The target is PTS glucose transporter subunit IIA from Psychrosphaera, possibly just one domain of it.

Target sequence: MIGQSSKIEFKQGSTVTGVQIPAPISGKVSRISCPLVNQLGCGVSITPTTSQVTAPFNAHVIAIDISIGQIVLQAKNKLKLAIQLPFEYKQNLGLGIKILVKLGQAVTLDQPLMELNLYKMSHNSTPTHLYIFWLNAQTIKRIVVPRTHVEHGADPLFTLVTE

Starting binder sequence: MTKEEIEKELYQEFEKEAEKLKEEVKKEGKVDMKKLEEVAKKILEKLDKLYEKYPEELKKEFEEAAEEIREQILKQLYRLLFKYGKDLKN

Backbone model:
Amino acid sequence: MIGQSSKIEFKQGSTVTGVQIPAPISGKVSRISCPLVNQLGCGVSITPTTSQVTAPFNAHVIAIDISIGQIVLQAKNKLKLAIQLPFEYKQNLGLGIKILVKLGQAVTLDQPLMELNLYKMSHNSTPTHLYIFWLNAQTIKRIVVPRTHVEHGADPLFTLVTE
Amino acid sequence: MTKEEIEKELYQEFEKEAEKLKEEVKKEGKVDMKKLEEVAKKILEKLDKLYEKYPEELKKEFEEAAEEIREQILKQLYRLLFKYGKDLKN
Repeated sequence: MIGQSSKIEFKQGSTVTGVQIPAPISGKVSRISCPLVNQLGCGVSITPTTSQVTAPFNAHVIAIDISIGQIVLQAKNKLKLAIQLPFEYKQNLGLGIKILVKLGQAVTLDQPLMELNLYKMSHNSTPTHLYIFWLNAQTIKRIVVPRTHVEHGADPLFTLVTE
Repeated sequence: MTKEEIEKELYQEFEKEAEKLKEEVKKEGKVDMKKLEEVAKKILEKLDKLYEKYPEELKKEFEEAAEEIREQILKQLYRLLFKYGKDLKN
């Protein structure tokens, strides 16, 4: 079915073989709460414990949309990863987010992309979270999320099973 | 037919639904998540119906074109959610 994007498995402790995608930020990993994103993309929500979002692989920045707090990275293999603020952040738009890269820029693994001021963002008693999701996961047979908590520099966020 | 030609045809279908939704949202001044889900579902169902009718030798190109359309659907609908979404809990 063309409209289906459900190839993600939350499997704590998984040792599945595949391409590991490092966590771009530390935090708690959960399911995306936005039904629209779940219909059209494939990924996770992270409630961050650190303030800097980094590139999880070498890529180019192919989109920046400040109005919704979005950065899209494209890897050499054409996979597209979106880093996006949830809708609930619209009441805090322009507060606590700094984009560190430009449209068209080449980035390398661990290069800073976005700085979050978690202090300002938590001011409203609502936990801050980010969506991190693939836009074109149809080319990946299976995406495994092996951890419920990740540390940048130590843990994978996704394991991509290709064949 | 090429992927680009198929994308053009699919985009015309998407544009019809997107413009209809934009006009409704501007008139109401708000939109809720359920409405956005319904429009996304409608567009995706149209893509499935078109896929069923496409010649077998073009179905691979269709799938690639549809991937781009899905990205456009998400982008357009999420922008409406950000601009006009008032029914979600804080």

All structures and binding effects here are model predictions, and experiments might show something different.

## Leu36→Arg and Asp48→His

Consider Leu36→Arg with Asp48→His. Do they raise, lower or preserve predicted binding relative to the parent, the best design so far? They lower it sharply, and the mutant cannot be reliably placed on the target.

In the parent, binder Leu36 rests against the target's own Leu36, while Asp48 touches target Met1 and hydrogen-bonds to the Ile2 backbone. A charge in a nonpolar contact could be costly, as could losing that bond, but the effects cannot be separated.

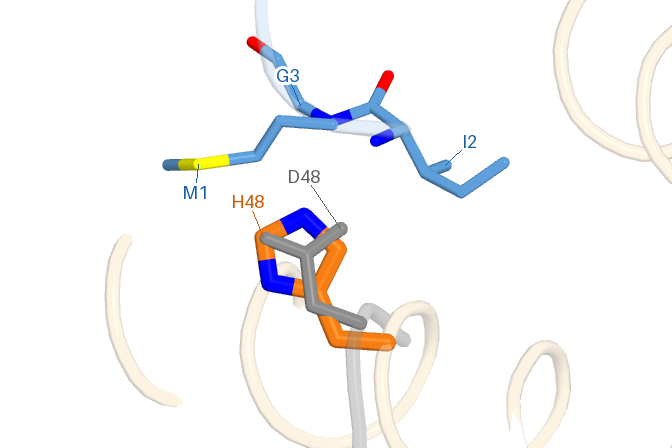
Asp48→His overlaid on the parent's pose near target Met1, Ile2 and Gly3, with the old side chain gray, the new one orange and target residues blue. Dashes in these pictures mark polar contacts in a single prediction; the text goes by what most predictions agree on, which may be fewer bonds.

## Leu80→Ala

Is the Leu80→Ala mutant predicted to bind less or more avidly than the parent? Much less avidly.

Neither residue at this position in binder helix 3 keeps a lasting contact with the target, yet the contact between the two Leu36 side chains disappears. The effect seems indirect: Leu80 may support the packing that holds the binder's helices in place.

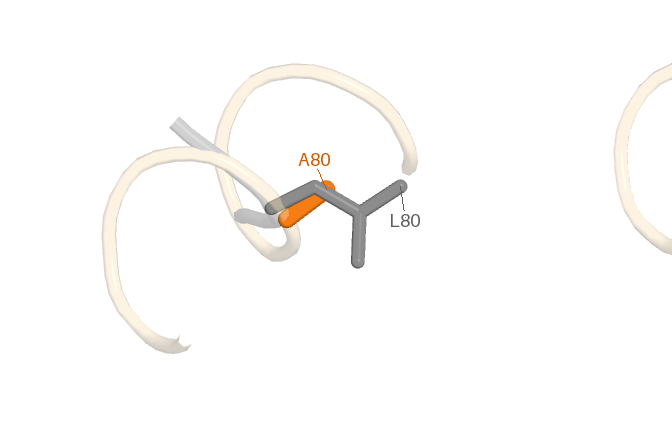
Leu80→Ala, with no target residue near enough to draw.

## Leu88→Ile

Does Leu88→Ile weaken predicted binding? No, binding looks unaffected, and the parent stays.

Either side chain, in the loop after binder helix 3, lies against target Phe87, although binder Ile73 loses touch with target Leu40 in the mutant. The two isomers probably offer Phe87 much the same nonpolar surface.

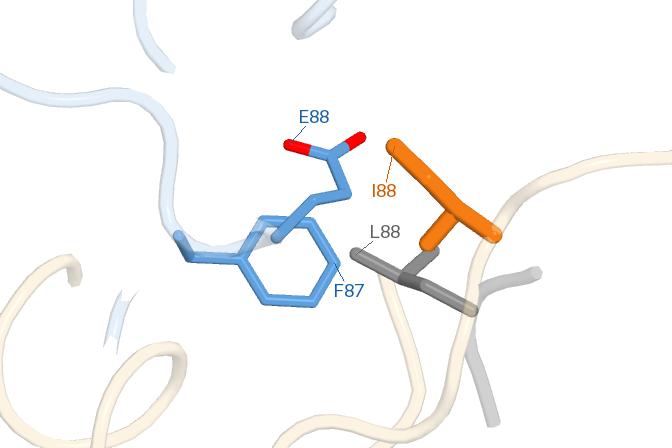
Leu88→Ile beside target Phe87 and Glu88.

## Tyr78→Lys

Could you tell me whether Tyr78→Lys is likely to hurt the interaction? Yes, it is predicted to hurt badly, leaving no dependable binding mode.

Binder Tyr78 reaches from helix 3 to target Val37, Ile68 and Gln84, and hydrogen-bonds to the backbone of Leu85 and Phe87. Its broad ring and polar tip appear well matched to this site. A slender, charged lysine is unlikely to do both jobs.

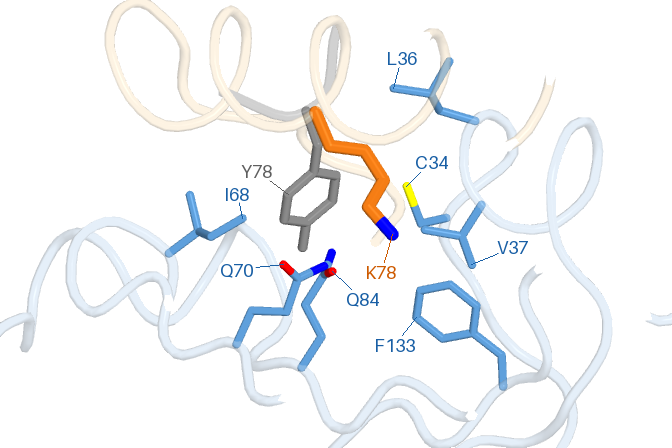
Tyr78→Lys overlaid on the parent's pose, among target residues including Val37, Ile68 and Gln84.

## Glu67→Met

If Glu67→Met went into the binder, would the modelled complex be more or less stable? More stable, and this mutant becomes the parent.

Glu67, on helix 3, touches target Asn136; methionine keeps that contact and adds Gln138. A flexible, uncharged chain may settle against these loop residues without the cost of drawing a carboxylate out of water. Elsewhere, binder Arg79 gains contact with target Ile68, while binder Glu63, Ile73 and Leu88 loosen their hold on target Ile2, Leu40 and Phe87, respectively.

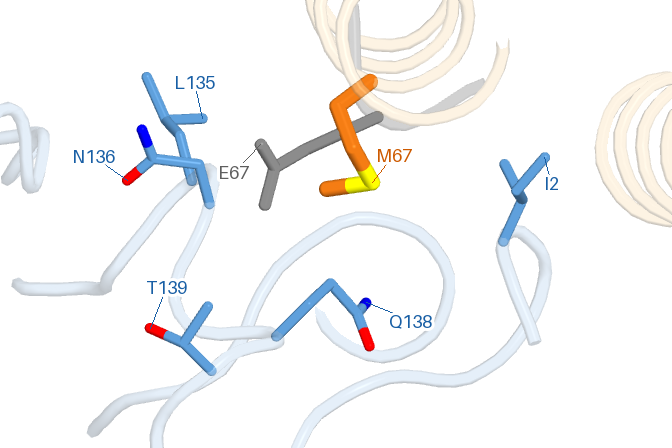
Glu67→Met near target Ile2, Leu135, Asn136, Gln138 and Thr139.

## Glu52→Leu and Glu63→Lys

Consider Glu52→Leu with Glu63→Lys. What happens to predicted binding? It is roughly preserved, and neither mutation is kept.

On binder helix 2, Leu52 reaches target Met1, where glutamate has no regular partner. Position 63 only grazes target Ile2 with either charge. Binder Gly85 also loses its backbone hydrogen bond to target Lys90, so the extra contact may be either unimportant or offset.

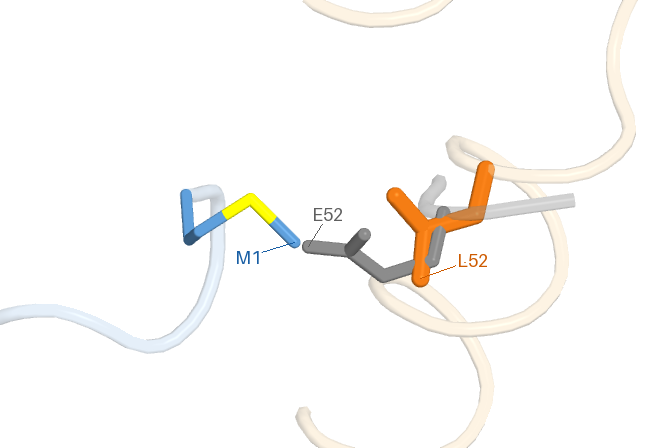
Glu52→Leu next to target Met1.

## Met33→Trp

Would you expect the Met33→Trp mutant to bind less or more avidly? The prediction is far less avidly.

Binder Met33, on helix 2, fits against target Cys34, Pro35 and Leu36. Tryptophan keeps only the first two. New contacts form with target Gly3 and Ile68, but binder Leu44 and Asp48 let go of Gly3, and the salt bridge from binder Glu68 to target Lys80 breaks. Such scattered changes suggest that the rigid, bulky ring shifts the whole binder.

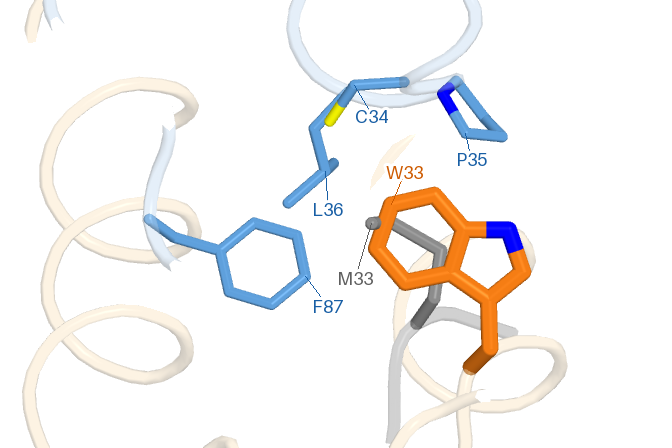
Met33→Trp beside target Cys34, Pro35, Leu36 and Phe87.

## Ile73→Met

Does Ile73→Met weaken binding in the model? No, it makes little difference, and the parent is retained.

On helix 3, methionine makes fuller contact with target Leu40, which isoleucine only brushes. Binder Leu88 also reaches target Glu88, while the bond from binder Gly85 to target Lys90 is lost. Either nonpolar side chain seems adequate here.

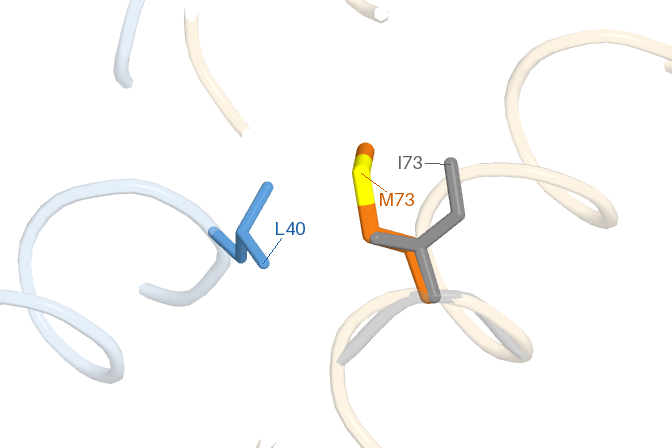
Ile73→Met next to target Leu40.

## Glu68→Asp and Leu77→Tyr

Are Glu68→Asp and Leu77→Tyr together likely to hurt the interaction? Yes, severely by prediction, with no convincing arrangement of the complex.

Both sit on binder helix 3, where Glu68 forms a salt bridge with target Lys80 and Leu77 meets target Leu36. Aspartate may be too short for the bridge, and tyrosine too large for the leucine contact. Either or both could be responsible.

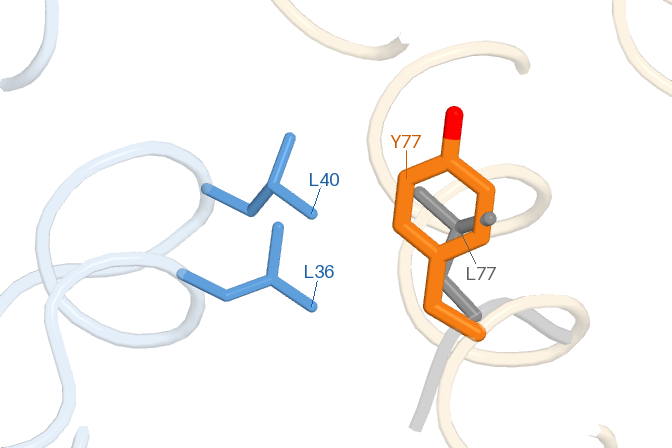
Leu77→Tyr near target Leu36 and Leu40.

## Asp48→Glu and Leu81→Arg

With Asp48→Glu and Leu81→Arg, would the computed complex be more or less stable? Far less stable, and its geometry becomes uncertain.

In this parent, binder Asp48 touches target Met1 and Ile2 and hydrogen-bonds to the backbone of Ile2 and Gly3. Glutamate keeps the charge but may overshoot those partners. Binder Leu81 lies against target Phe87, where arginine would replace a compact nonpolar group with a long, charged one. The pairing leaves the cause open.

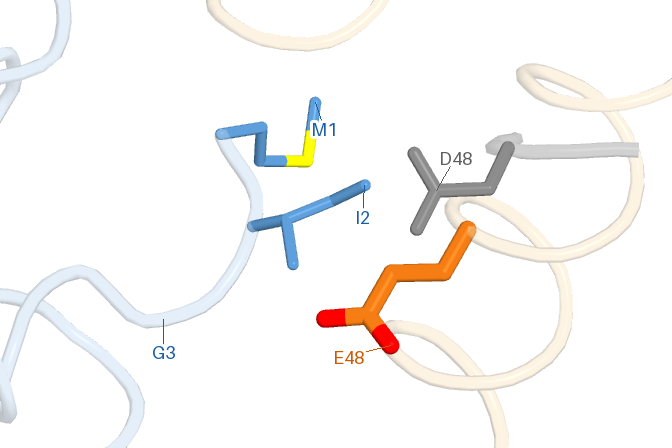
Asp48→Glu beside target Met1, Ile2 and Gly3.

## Ala40→Arg and Glu63→Lys

Consider Ala40→Arg with Glu63→Lys. Does predicted binding rise, fall or hold? It falls steeply, and no trustworthy placement emerges.

Binder Ala40, on helix 2, lies just within reach of target Leu36, Gln39 and Leu40, while Glu63 skims target Ile2. Since Glu63→Lys is tolerated alongside Glu52→Leu, arginine is the likelier cause. A lightly touching alanine may mark a place with room for little else.

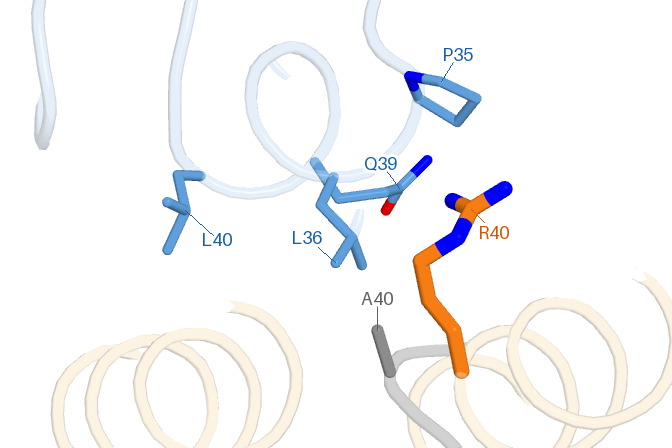
Ala40→Arg near target Pro35, Leu36, Gln39 and Leu40.

## Leu81→Met and Phe82→Ala

Is the mutant with Leu81→Met and Phe82→Ala predicted to bind less or more avidly? More avidly, so both mutations pass into the new parent.

Near the end of binder helix 3, Met81 keeps leucine's contact with target Phe87. Phe82 touches target Ile68, Phe87 and Lys90, whereas alanine retains only Phe87. Binder Lys75 gains a hydrogen bond to target Gln70, though contacts with target Gly3 and the bond from binder Gly85 to target Lys90 are lost. Less bulk may let the helix sit better, but this mutant alone cannot assign the credit.

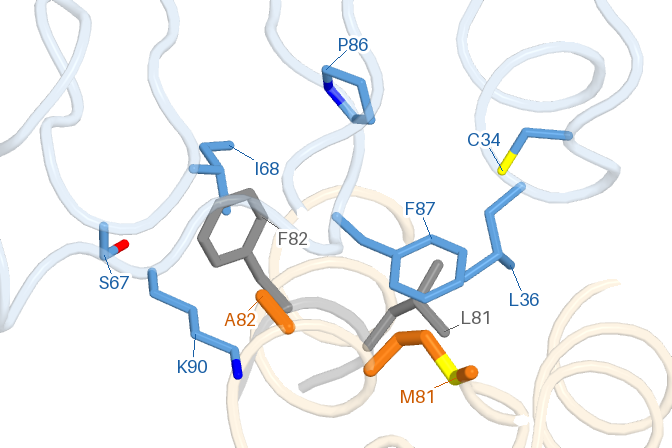
Leu81→Met and Phe82→Ala among target residues including Ile68, Pro86, Phe87 and Lys90.

## Tyr51→Met

Does Tyr51→Met weaken predicted binding? Yes, greatly.

Binder Tyr51, on helix 2, packs against target Ile2, and methionine fails to maintain any contact with the target. The salt bridge between binder Glu68 and target Lys80 also goes. The ring probably helps enclose Ile2 in a way that a thinner nonpolar chain cannot.

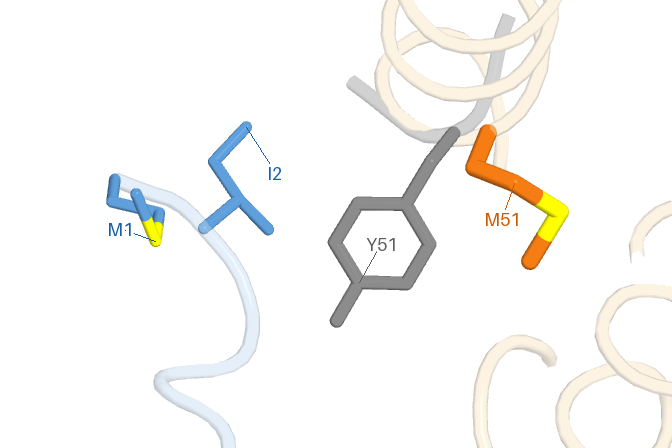
Tyr51→Met beside target Met1 and Ile2.

## Lys75→Arg and Met81→Leu

Could you say whether Lys75→Arg with Met81→Leu is likely to hurt the interaction? No, the pair is predicted to help, and this mutant takes over as parent.

On helix 3, Arg75 hydrogen-bonds to target Gln70 as lysine does, and the restored Leu81 still meets target Phe87. Binder Glu37 gains a backbone hydrogen bond with target Gln39, and binder Leu44 gains target Gly3 and Leu40. Binder Leu74 and Tyr78 give up target Gln39 and Leu36, respectively. Arginine's additional hydrogen-bond donors might help, but with both mutated positions keeping their partners, the source of the gain is unclear.

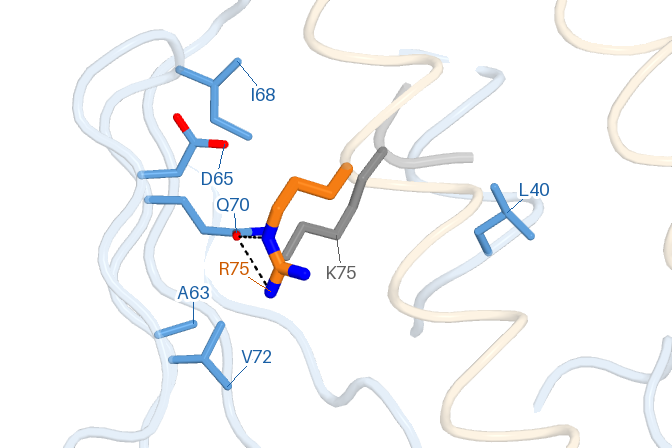
Lys75→Arg among target residues including Asp65, Ile68, Gln70 and Val72.

## Met67→Gly and Leu74→Lys

If Met67→Gly and Leu74→Lys went in, would the modelled complex be more or less stable? Much less stable, with no well-defined docking position.

Glycine removes the side chain that touches target Asn136 and Gln138, and may loosen binder helix 3. Lysine brings a charge to where binder Leu74 meets the nonpolar target residues Leu40 and Phe133. Each is a plausible cause.

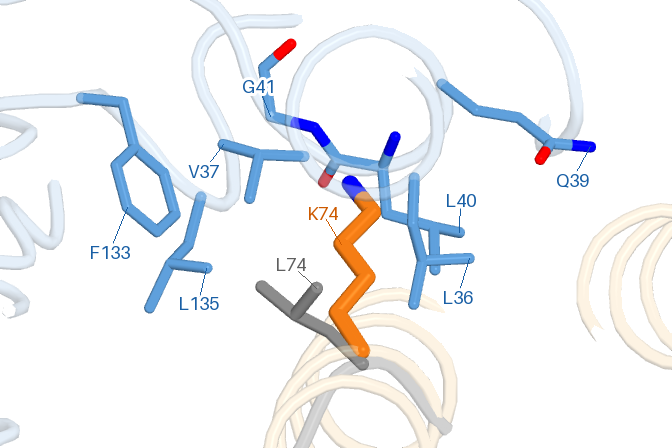
Leu74→Lys overlaid on the parent's pose, near target residues including Val37, Leu40 and Phe133.

## Glu37→Tyr and Leu81→Arg

Consider Glu37→Tyr with Leu81→Arg. Do they raise, lower or preserve predicted binding? They lower it drastically, and the binder's placement becomes unreliable.

Binder Glu37, on helix 2, touches target Pro35 and shares a backbone hydrogen bond with Gln39, an arrangement tyrosine might crowd. Leu81→Arg has now appeared in two heavily weakened mutants, suggesting that target Phe87 prefers an uncharged neighbor, although arginine is never tested alone.

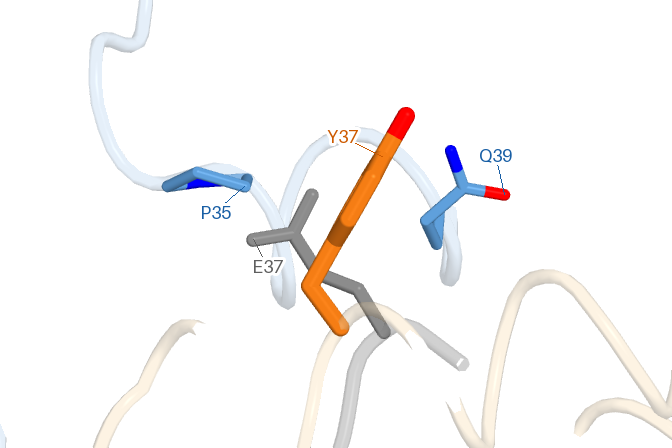
Glu37→Tyr next to target Pro35 and Gln39.

## Glu28→Asn and Ala82→Phe

Is the mutant with Glu28→Asn and Ala82→Phe expected to bind less or more avidly? Less avidly, so the parent stands.

Position 28, on binder helix 1, has no persistent target contact either way. Ala82 only skims the target in this parent, while phenylalanine presses against target Ile68, Pro86, Phe87, Lys90 and Leu93. However, binder Asp87 loses its contact with target Glu88 and its salt bridge to target Lys90, and binder Leu88 loses a backbone hydrogen bond with Glu88. The ring may displace the binder's terminal loop, though an effect of Asn28 cannot be excluded.

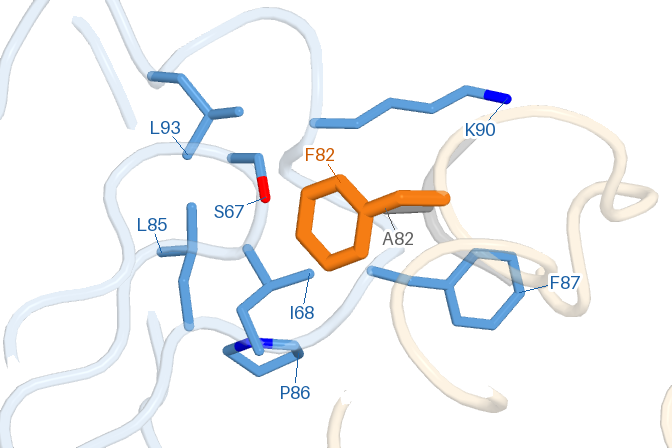
Ala82→Phe among target residues including Ile68, Pro86, Phe87, Lys90 and Leu93.

## What the target wants

The best design is the parent established by Lys75→Arg and Met81→Leu. It differs from the start by Glu67→Met, Lys75→Arg and Phe82→Ala, and is predicted to bind far better, with a confidently modelled interface.

Final binder sequence: MTKEEIEKELYQEFEKEAEKLKEEVKKEGKVDMKKLEEVAKKILEKLDKLYEKYPEELKKEFEEAAMEIREQILRQLYRLLAKYGKDLKN

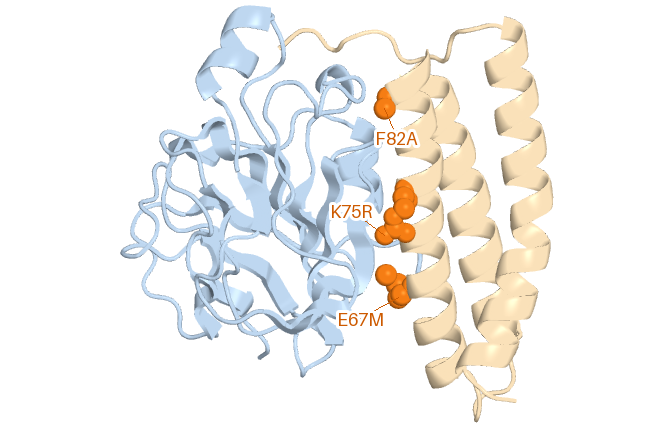
The final complex, with the target pale blue, the binder pale orange and side chains that differ from the start as orange spheres.

The predictions favor a closely fitted, largely nonpolar face on binder helices 2 and 3. Single mutations support tyrosine at 78 for the site around target Val37, Ile68 and Gln84, tyrosine at 51 against target Ile2, flexible methionine at 33 by target Cys34 to Leu36, and methionine over glutamate at 67 by target Asn136 and Gln138. They also favor keeping binder Leu80, despite its lack of direct contact.

Paired mutations suggest, less firmly, keeping binder leucines 36, 74 and 77 against target Leu36, Leu40 and Phe133, leucine or methionine at 81 against target Phe87, and small residues at binder positions 40 and 82. Around this face, the best model pairs binder Asp48 with the target's N-terminal backbone, Glu68 and Glu71 with target Lys80, Arg75 with target Gln70, and Arg79 with target Asp65.

The predictions argue against putting positive charges into the nonpolar contacts, adding bulk at binder positions 33, 40 or 82, and replacing either tyrosine with a slimmer chain. Conservative swaps at binder positions 73 and 88 change little, and extra contacts do not by themselves mean better predicted binding.